Designing a minibinder against ImpB

The site on ImpB, a type VI secretion system protein, posed a mixed chemical problem. A binder had to satisfy the backbone hydrogen bonds of a strand edge, cover the neighboring helix with its aromatic and charged side chains, and accommodate the polar loops around both. All structures and binding effects described here were predicted by computation, and none is an experimental finding.

Target sequence: MDNEIKTAAEAIEADALPRLYEVHSDPDRRNASDQPVPKGMTQKPAAQKSPAQWAYERVVLYLRNFEEQLDGDHEVGMGFAGGDAGVLRIEGMGYFDPDIVTFYGKDNAGARMQLVQHVTQLNVALRALPKAVQEAPANRIGFRLAQDLETQEPAQTGENT

Starting binder sequence: SDEFDEAALILADGGKFLFADEPEDPGKAKVVLLPPDPEGDYYEVFLEFEYEGFPVIIISALPKDKTEEEIREKIKRSVEKFLKIFDR

Predicted structure:
Amino acid sequence: MDNEIKTAAEAIEADALPRLYEVHSDPDRRNASDQPVPKGMTQKPAAQKSPAQWAYERVVLYLRNFEEQLDGDHEVGMGFAGGDAGVLRIEGMGYFDPDIVTFYGKDNAGARMQLVQHVTQLNVALRALPKAVQEAPANRIGFRLAQDLETQEPAQTGENT
Amino acid sequence: SDEFDEAALILADGGKFLFADEPEDPGKAKVVLLPPDPEGDYYEVFLEFEYEGFPVIIISALPKDKTEEEIREKIKRSVEKFLKIFDR
């Protein structure tokens, strides 16, 4: 926790941000932990959220952070260690109380996939992929999900199909 | 919160050992620990590094009751597994 004097909203945001205790980053990279927390995440402290909601919101935050590091020719892929799907192009995320996070997307063969992970078994990786459609803007699912948190809407990325 | 600080120190040490051996540029890596749910028995660990010119972030749940060696091995195995997935 910083030594700064903070409002209640700033204190909640500081508690939502990870503590950085080892930083050896490229000086030209932005540290996404410095980005504003979506307003939906500051509506109540983490102690009043289910494990599922809390894990979902944190993953969305880091997904947006990751996408900010990508150029316009790349979009995010998500790897899942326990599955045979390899890397998915994520189209949406959700959660079921109290402790389930879900991921929706397509595998490298184009098959629709839904993955379910218990919060205590969460194990995913984010990587850069060339965008799937060269003529279209790169997909920015993390920005879309974070925007949903700003408006306090559930994750609804699947409605764009 | 004192338990959270202890876990953060263990993870920082584990992350340093991971990148002291591999990858070639440990200065590009950072380890980030997220606060757990107050009633939960786990932390979320975010490991960020560069691989083949692009960022990679690994997100893992980490049980609180693991030793430093178990944490180091879990993180190392997770990195190895995901890099293999990425190469396929």
């Amino acid at each position: 926790m910083d030594n700064e004097i903070k409002t209640a909203a700033e204190a909640i945001e500081a508690d939502a941000l990870p503590r950085l205790y080892e930083v050896h980053s490229d000086p030209d990279r932005r540290n996404a932990s410095d980005q504003p927390v979506p307003k939906g995440m500051t509506q109540k402290p983490a102690a009043q959220k289910s494990p599922a909601q809390w894990a979902y919101e944190r993953v969305v935050l880091y997904l947006r952070n990751f996408e900010e590091q990508l150029d316009g020719d790349h979009e995010v892929g998500m790897g899942f260690a326990g599955g045979d799907a390899g890397v998915l192009r994520i189209e949406g995320m959700g959660y079921f109380d109290p402790d389930i996070v879900t991921f929706y997307g397509k595998d490298n063969a184009g098959a629709r996939m839904q993955l379910v992970q218990h919060v205590t078994q969460l194990n995913v990786a984010l990587r850069a992929l060339p965008k799937a459609v060269q003529e279209a803007p790169a997909n920015r699912i993390g920005f879309r999900l974070a925007q949903d948190l700003e408006t306090q809407e559930p994750a609804q990325t699947g409605e764009n199909t | 919160s004192d338990e959270f600080d202890e876990a953060a120190l263990i993870l920082a040490d584990g992350g340093k050992f991971l990148f002291a051996d591999e990858p070639e540029d440990p200065g590009k890596a950072k380890v980030v620990l997220l606060p757990p749910d107050p009633e939960g028995d786990y932390y979320e660990v975010f490991l960020e590094f560069e691989y083949e010119g692009f960022p990679v972030i690994i997100i893992s749940a980490l049980p609180k009751d693991k030793t430093e060696e178990e944490i180091r091995e879990k993180i190392k195995r997770s990195v190895e597994k995901f890099l293999k997935i990425f190469d396929r």

The 88-residue starting binder paired its third strand with the target's backbone at Leu122, Val124 and Leu126, while its second helix lay over the target's Gly79 to Ala81 and Ala125. Each round made substitutions in the reference, meaning the best design up to that point.

Round 1 introduced E44L, which is best thought of as a predicted upgrade to binding. Glu44, in the binder's second strand, had only grazed the target's Arg58 and Leu122, whereas leucine packed against its Trp54 and Ala55. A hydrocarbon side chain probably suited this nonpolar patch better than a carboxylate, which is costly to bury. The binder's Asp37 and Tyr42 also reached Trp54, although its Lys28 lost a salt bridge to the target's Asp26. This variant became the reference.

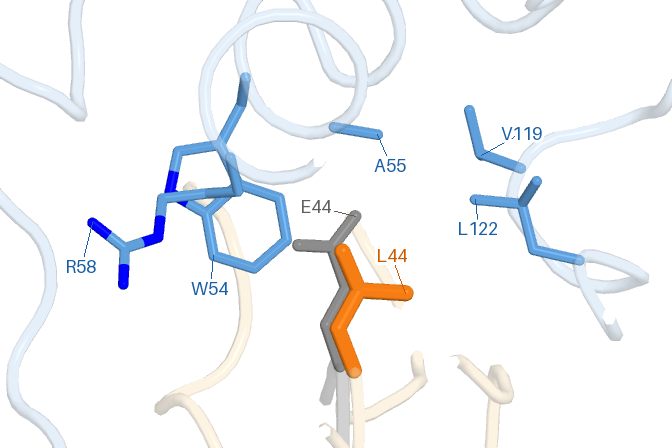
E44L beside the target's Trp54, Ala55 and Arg58, with the old side chain gray, the new one orange and target residues blue. Only one of the repeated predictions is pictured each time, with dashes for its possible hydrogen bonds; only those that persist from model to model count as bonds in the text.

Round 2 combined L18E, P38V and P55L, and the predicted effect on binding was severely detrimental. No reliable pose emerged. In the reference, the binder's Leu18 had brushed the target's Tyr21, Pro38 had rested on its Ala46, and Pro55, in the third strand, had sat against its Phe66 and Gln69. Removing prolines may have loosened the backbone, but no single substitution could be blamed.

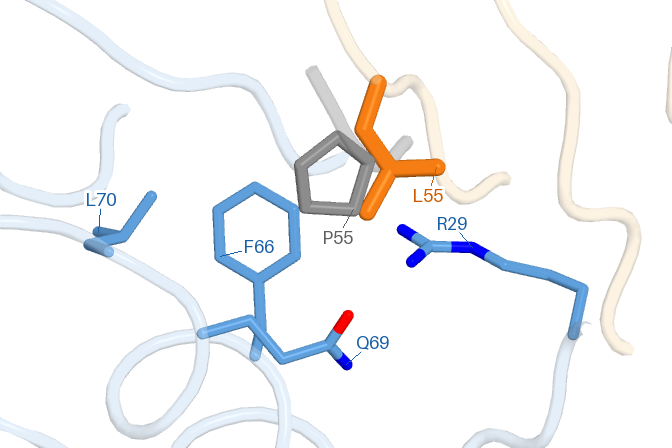
P55L with the target's Phe66, Gln69 and Leu70.

Round 3 tried K28R, and against the reference the variant tied on predicted affinity. Neither residue made a lasting contact from this binder loop, and both are positively charged. The binder's first strand lost some packing on the target's Leu20, Glu22 and His24 at no evident cost. The reference was kept.

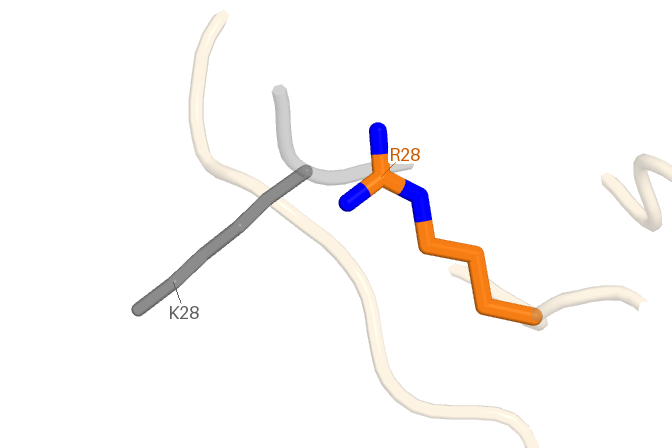
K28R with the old binder laid onto the new pose and no target residue close enough to draw.

In round 4, P26L amounted to a neutral substitution for modelled binding. Leucine, like proline, found no steady partner from this binder loop, so its hydrophobic surface apparently had nothing to cover. It was not carried forward.

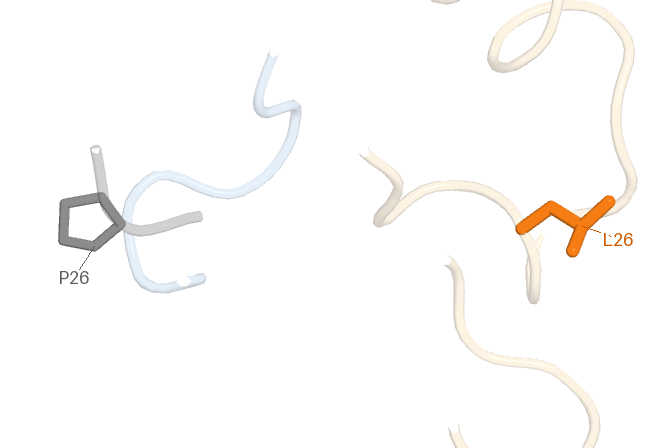
P26L with the old binder laid onto the new pose and no target residue within drawing range.

Round 5 made I57L, whose effect on predicted binding was neutral. Both isomers, in the binder's third strand, packed against the target's Tyr62, Phe66 and Leu126 and kept the backbone pairing with Leu126. The pocket seemed indifferent to where the side chain branched, and isoleucine stayed.

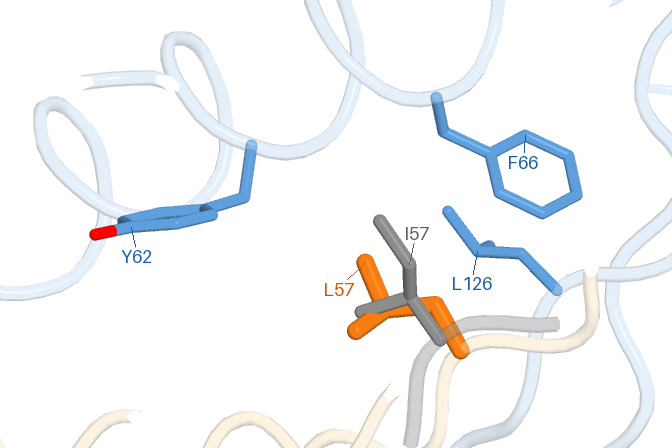
I57L among the target's Tyr62, Phe66 and Leu126.

Round 6 brought together L44F, E48K and I59L, and the variant lost heavily to the reference on predicted affinity. The binder's Phe44 kept the target's Trp54 and Ala55 and added Leu122, while Lys48 formed a salt bridge with the target's Glu22. The binder's Leu59 still paired with Val124 but exchanged the target's Val59 for Tyr62. The pose moved and the first strand lost packing. Reshaping the central side chains may have disturbed the fit, though the causes could not be separated.

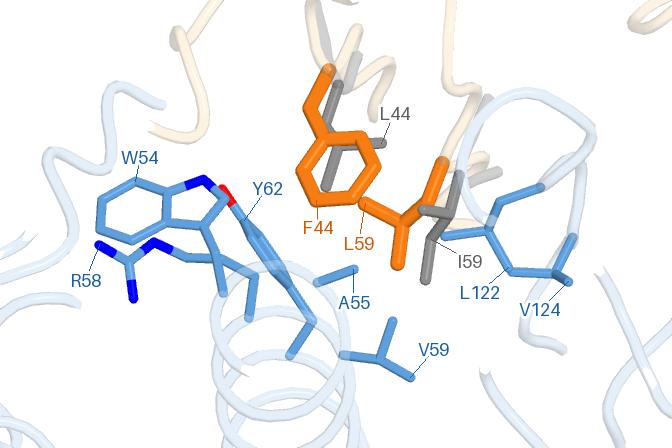
I59L and L44F with the target's Trp54, Ala55, Val59, Tyr62 and Val124.

In round 7, L33Y, P35D and P36Q together were an upgrade to computed binding. Pro36, in the loop after the binder's first strand, had made no steady contact. Glutamine there hydrogen-bonded to the backbone of the target's Ala46 and Lys49 and packed on Ala46 and Trp54. The binder's Tyr33 lost the backbone pairing that leucine had made with the target's Tyr21, and Asp35 only skimmed Trp54 where proline had packed on Arg19. The new amide was the likeliest contributor, although this round did not isolate it. All three substitutions entered the reference.

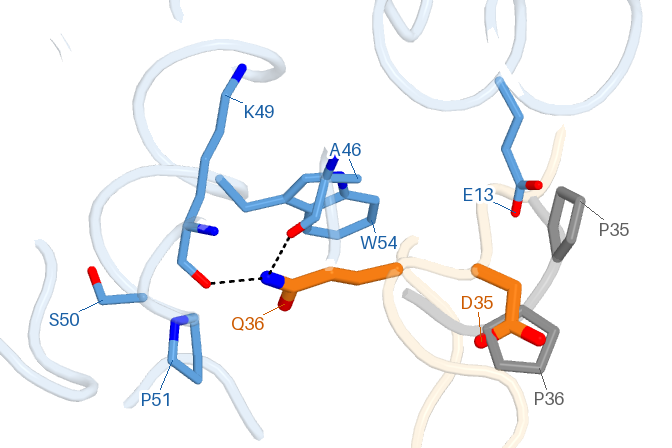
P36Q and P35D near the target's Ala46, Lys49 and Trp54, with the old binder laid onto the new pose.

Round 8 combined L9M, L34D and V56I, with a detrimental effect on predicted binding. The binder's position 9 stayed clear of the target, and position 56 remained marginal. In the first strand, Asp34 kept leucine's contacts with the target's Trp54 and Arg58 and added a salt bridge to Arg58. That ion pair may not have repaid the cost of placing a charge against tryptophan, but the other substitutions could have affected the binder's fold.

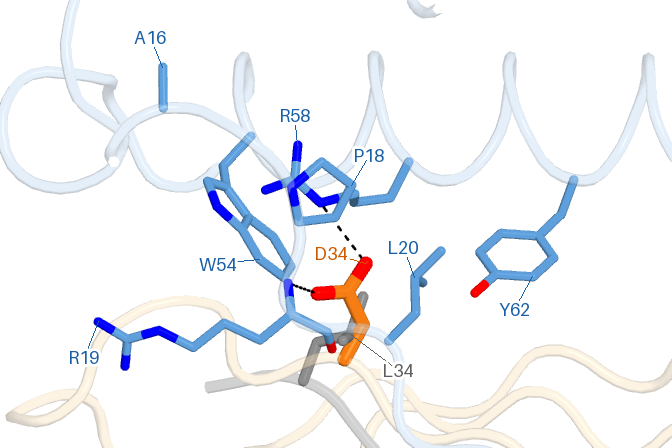
L34D beside the target's Trp54 and Arg58.

Round 9 tested Q36M, and the variant lost to the reference on modelled affinity. Methionine packed on the target's Pro18 and Trp54 but could not replace glutamine's hydrogen bonds to the Ala46 and Lys49 backbone. New backbone pairing along the binder's first strand did not compensate, which suggested that the amide itself mattered.

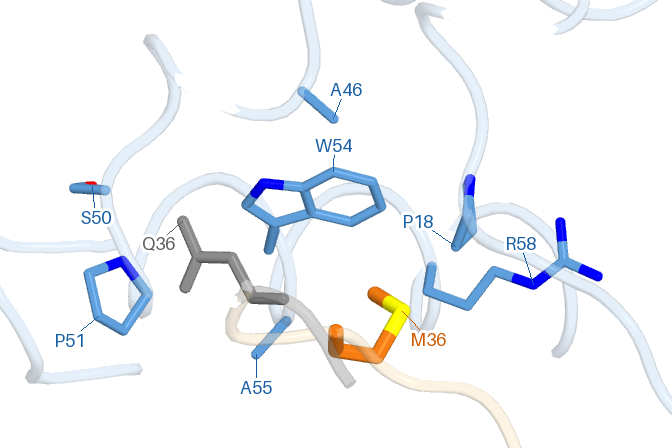
Q36M with the target's Pro18, Ala46 and Trp54.

In round 10, Q36Y counted as a predicted downgrade to binding. Tyrosine packed on the target's Arg19, abandoning glutamine's hydrogen bonds and its contact with Trp54. The binder shifted, its Leu34 leaving the target's Trp54 and Arg58 and its Leu44 leaving Ala55. The ring probably could not fit where the amide had sat.

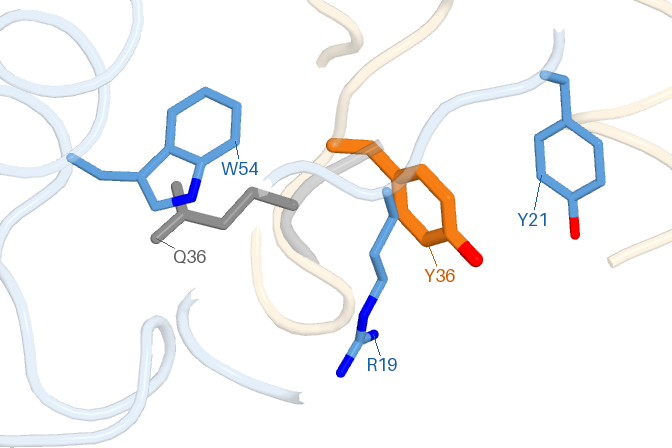
Q36Y near the target's Arg19, Tyr21 and Trp54, with the old binder laid onto the new pose.

Round 11 made K30R, and the computed effect on binding was unfavorable. Arginine, in the binder's first strand, reproduced lysine's packing on the target's Glu22 and His24 and its salt bridge to Glu22. The binder's Gln36 lost its packing on the target's Ala46, but other contacts appeared, leaving no clear explanation. Lysine stayed.

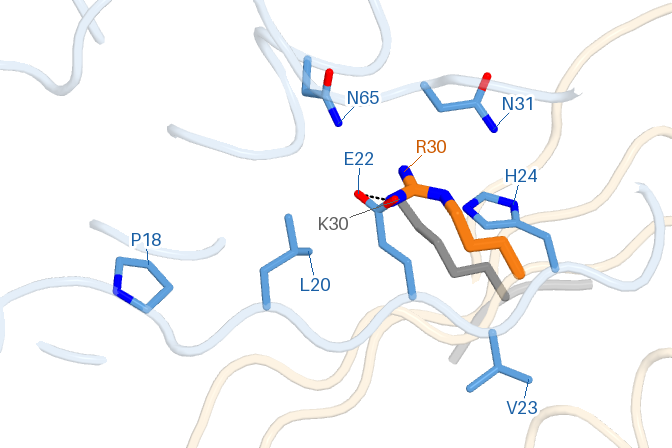
K30R beside the target's Glu22 and His24.

Round 12 tried F46I, which drew level with the reference on predicted affinity. Phenylalanine in the binder's second strand had covered the target's Arg58 and Tyr62, whereas isoleucine reached only Tyr62. Nonpolar contact with that tyrosine appeared sufficient, and the reference was unchanged.

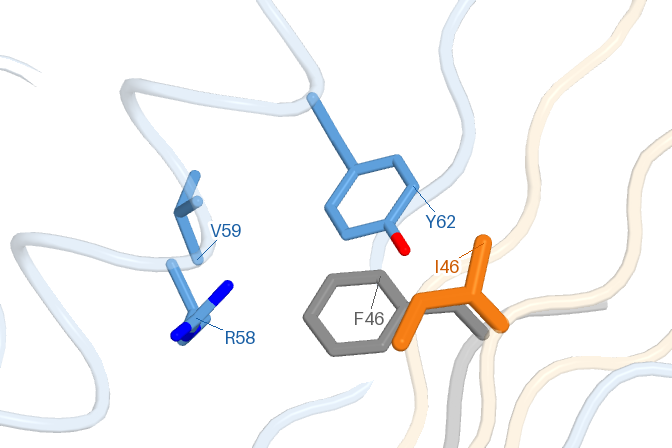
F46I with the target's Arg58, Val59 and Tyr62.

In round 13, F4Y, D5W and Q36N together came out as a downgrade to predicted binding. Positions 4 and 5, in the binder's first helix, had no steady target contact before or after. Asn36 still touched the target's Trp54 but lost the hydrogen bonds to its backbone, and the pose shifted. An amide one methylene shorter plausibly could not reach, although the helix substitutions may have contributed.

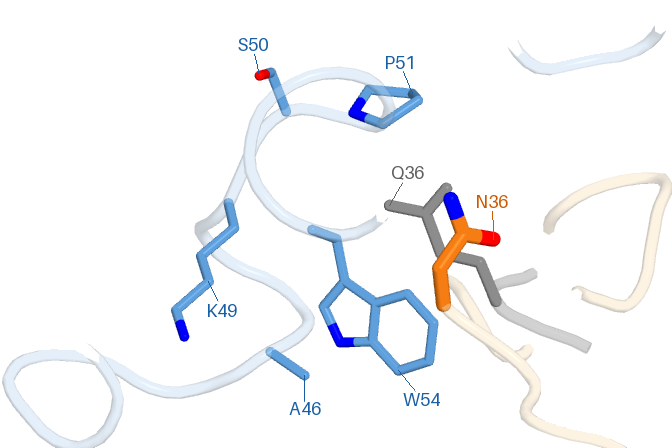
Q36N with the target's Ala46, Lys49 and Trp54.

Round 14 combined F4Y, L44V and P55W, and the expected effect on binding was strongly detrimental. The complex could not be modelled with confidence. Valine offered less reach than the binder's Leu44 toward the target's Trp54 and Ala55, while tryptophan was far bulkier than the proline that had nestled against its Phe66, Gln69 and Leu70. Either could have spoiled the fit.

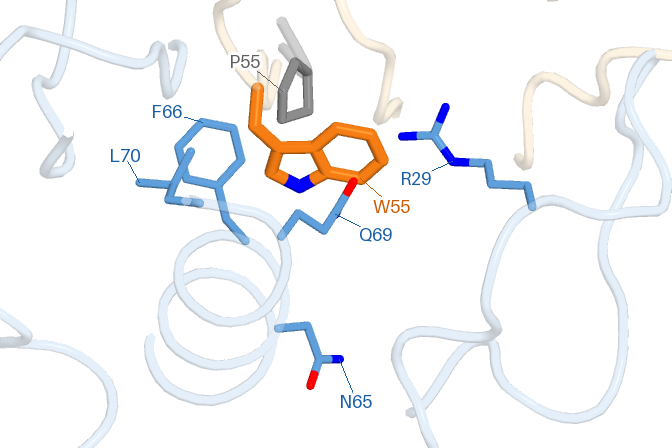
P55W near the target's Phe66, Gln69 and Leu70, with the variant laid onto the earlier design's pose.

Round 15 tested F82W, and the variant fell far behind the reference on predicted affinity. Phe82, on the binder's second helix, had lain across the target's Gly79 to Ala81 and Asn123 to Ala125. Tryptophan kept most of this footprint but lost Asn123, and the pose moved. The binder's Lys81 left the target's Ala81, and Phe86 lost its backbone hydrogen bond with Arg127. The larger ring probably wedged the helix away from a close-fitting surface.

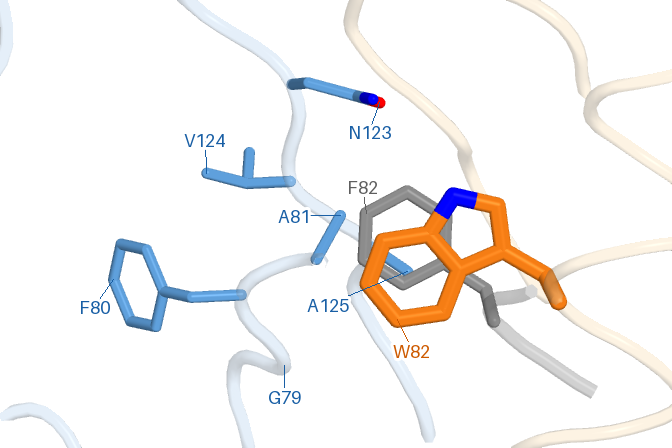
F82W over the target's Gly79, Phe80, Ala81 and Asn123 to Ala125.

In round 16, A12Y, Q36D and Y42H jointly represented a modelled downgrade to binding. The binder's position 12 stayed off the interface. Asp36, short and unable to donate hydrogen bonds from its charged side chain, lost the target's Ala46 and Lys49 and scarcely met Trp54. In the second strand, His42 kept the target's Thr120 but gave up Val119. The pose shifted, and either loss could have mattered.

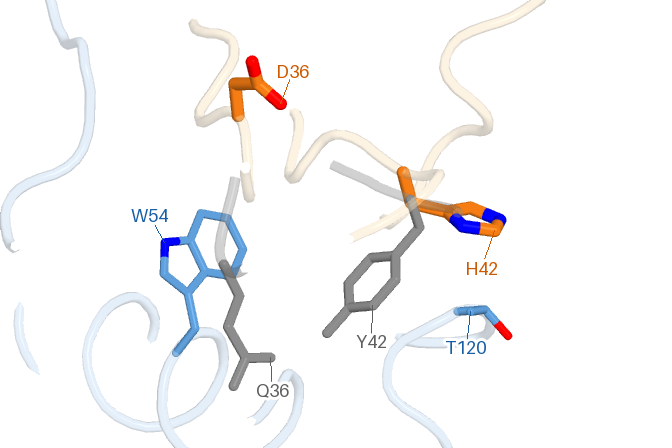
Q36D and Y42H with the target's Trp54 and Thr120, and the old binder laid onto the new pose.

Round 17 combined F4M, P55L and I85V, and the predicted effect on binding was sharply negative. No dependable pose was found. The binder's Phe4 had lacked a steady contact, and Ile85 had rested on the target's Gly86. Every variant that replaced the binder's Pro55 had now lost its pose, which implicated the compact, rigid ring, though it was never changed alone.

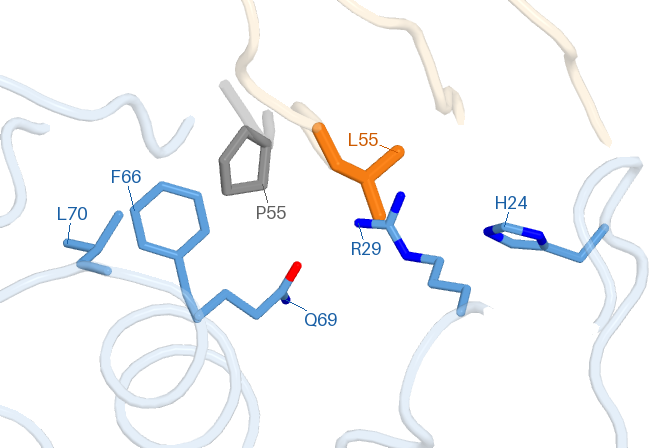
P55L near the target's Phe66, Gln69 and Leu70, with the variant laid onto the earlier design's pose.

Round 18 tried D35N, which tied with the reference on computed affinity. Both residues only skimmed the target's Trp54 from the binder loop. Although the pose shifted, the negative charge seemed dispensable, and the reference stood.

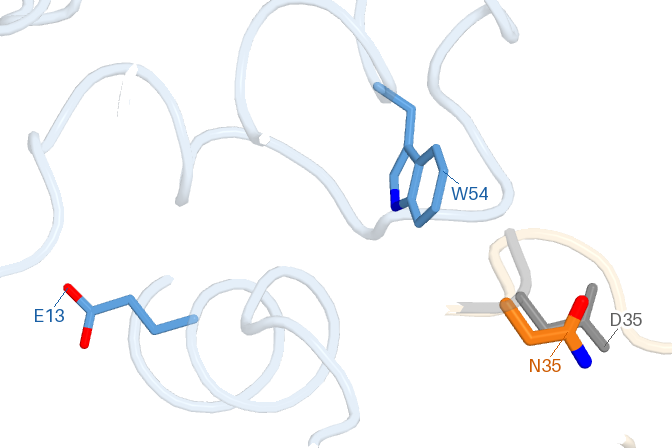
D35N with the target's Glu13 and Trp54.

The best design was the one from round 7, carrying L33Y, P35D, P36Q and E44L. It was predicted to bind far better than the starting binder, with a confidently modelled interface.

Final binder sequence: SDEFDEAALILADGGKFLFADEPEDPGKAKVVYLDQDPEGDYYLVFLEFEYEGFPVIIISALPKDKTEEEIREKIKRSVEKFLKIFDR

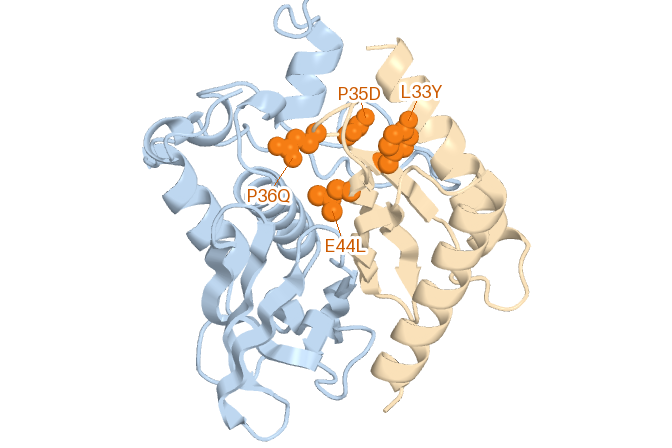
The whole final complex, with the target pale blue, the binder pale orange and side chains that differ from the start as orange spheres.

The predictions favored a binder that paired its Ile57, Ile59 and Ala61 with the target's strand edge and covered the adjoining helix with nonpolar side chains. Leucine at binder position 44 suited the target's Trp54 and Ala55. Around the target's Tyr62 there was latitude, with isoleucine or leucine accepted at binder position 57 and phenylalanine or isoleucine at 46. Binder position 36 did best with glutamine, apparently for an amide long enough to reach the target's Ala46 and Lys49 backbone. Phenylalanine was preferred at binder position 82, and lysine at 30, facing the target's Glu22.

The predictions argued against enlarging the binder's Phe82 or replacing its Gln36 with methionine or tyrosine. Less directly, since the evidence came from combined substitutions, they favored keeping its Pro55 and Leu34 and avoiding shorter side chains at position 36. Substitutions at the binder's peripheral loop positions 26, 28 and 35, tried alone, brought no predicted gain, and variants with an extra salt bridge did not improve on the reference.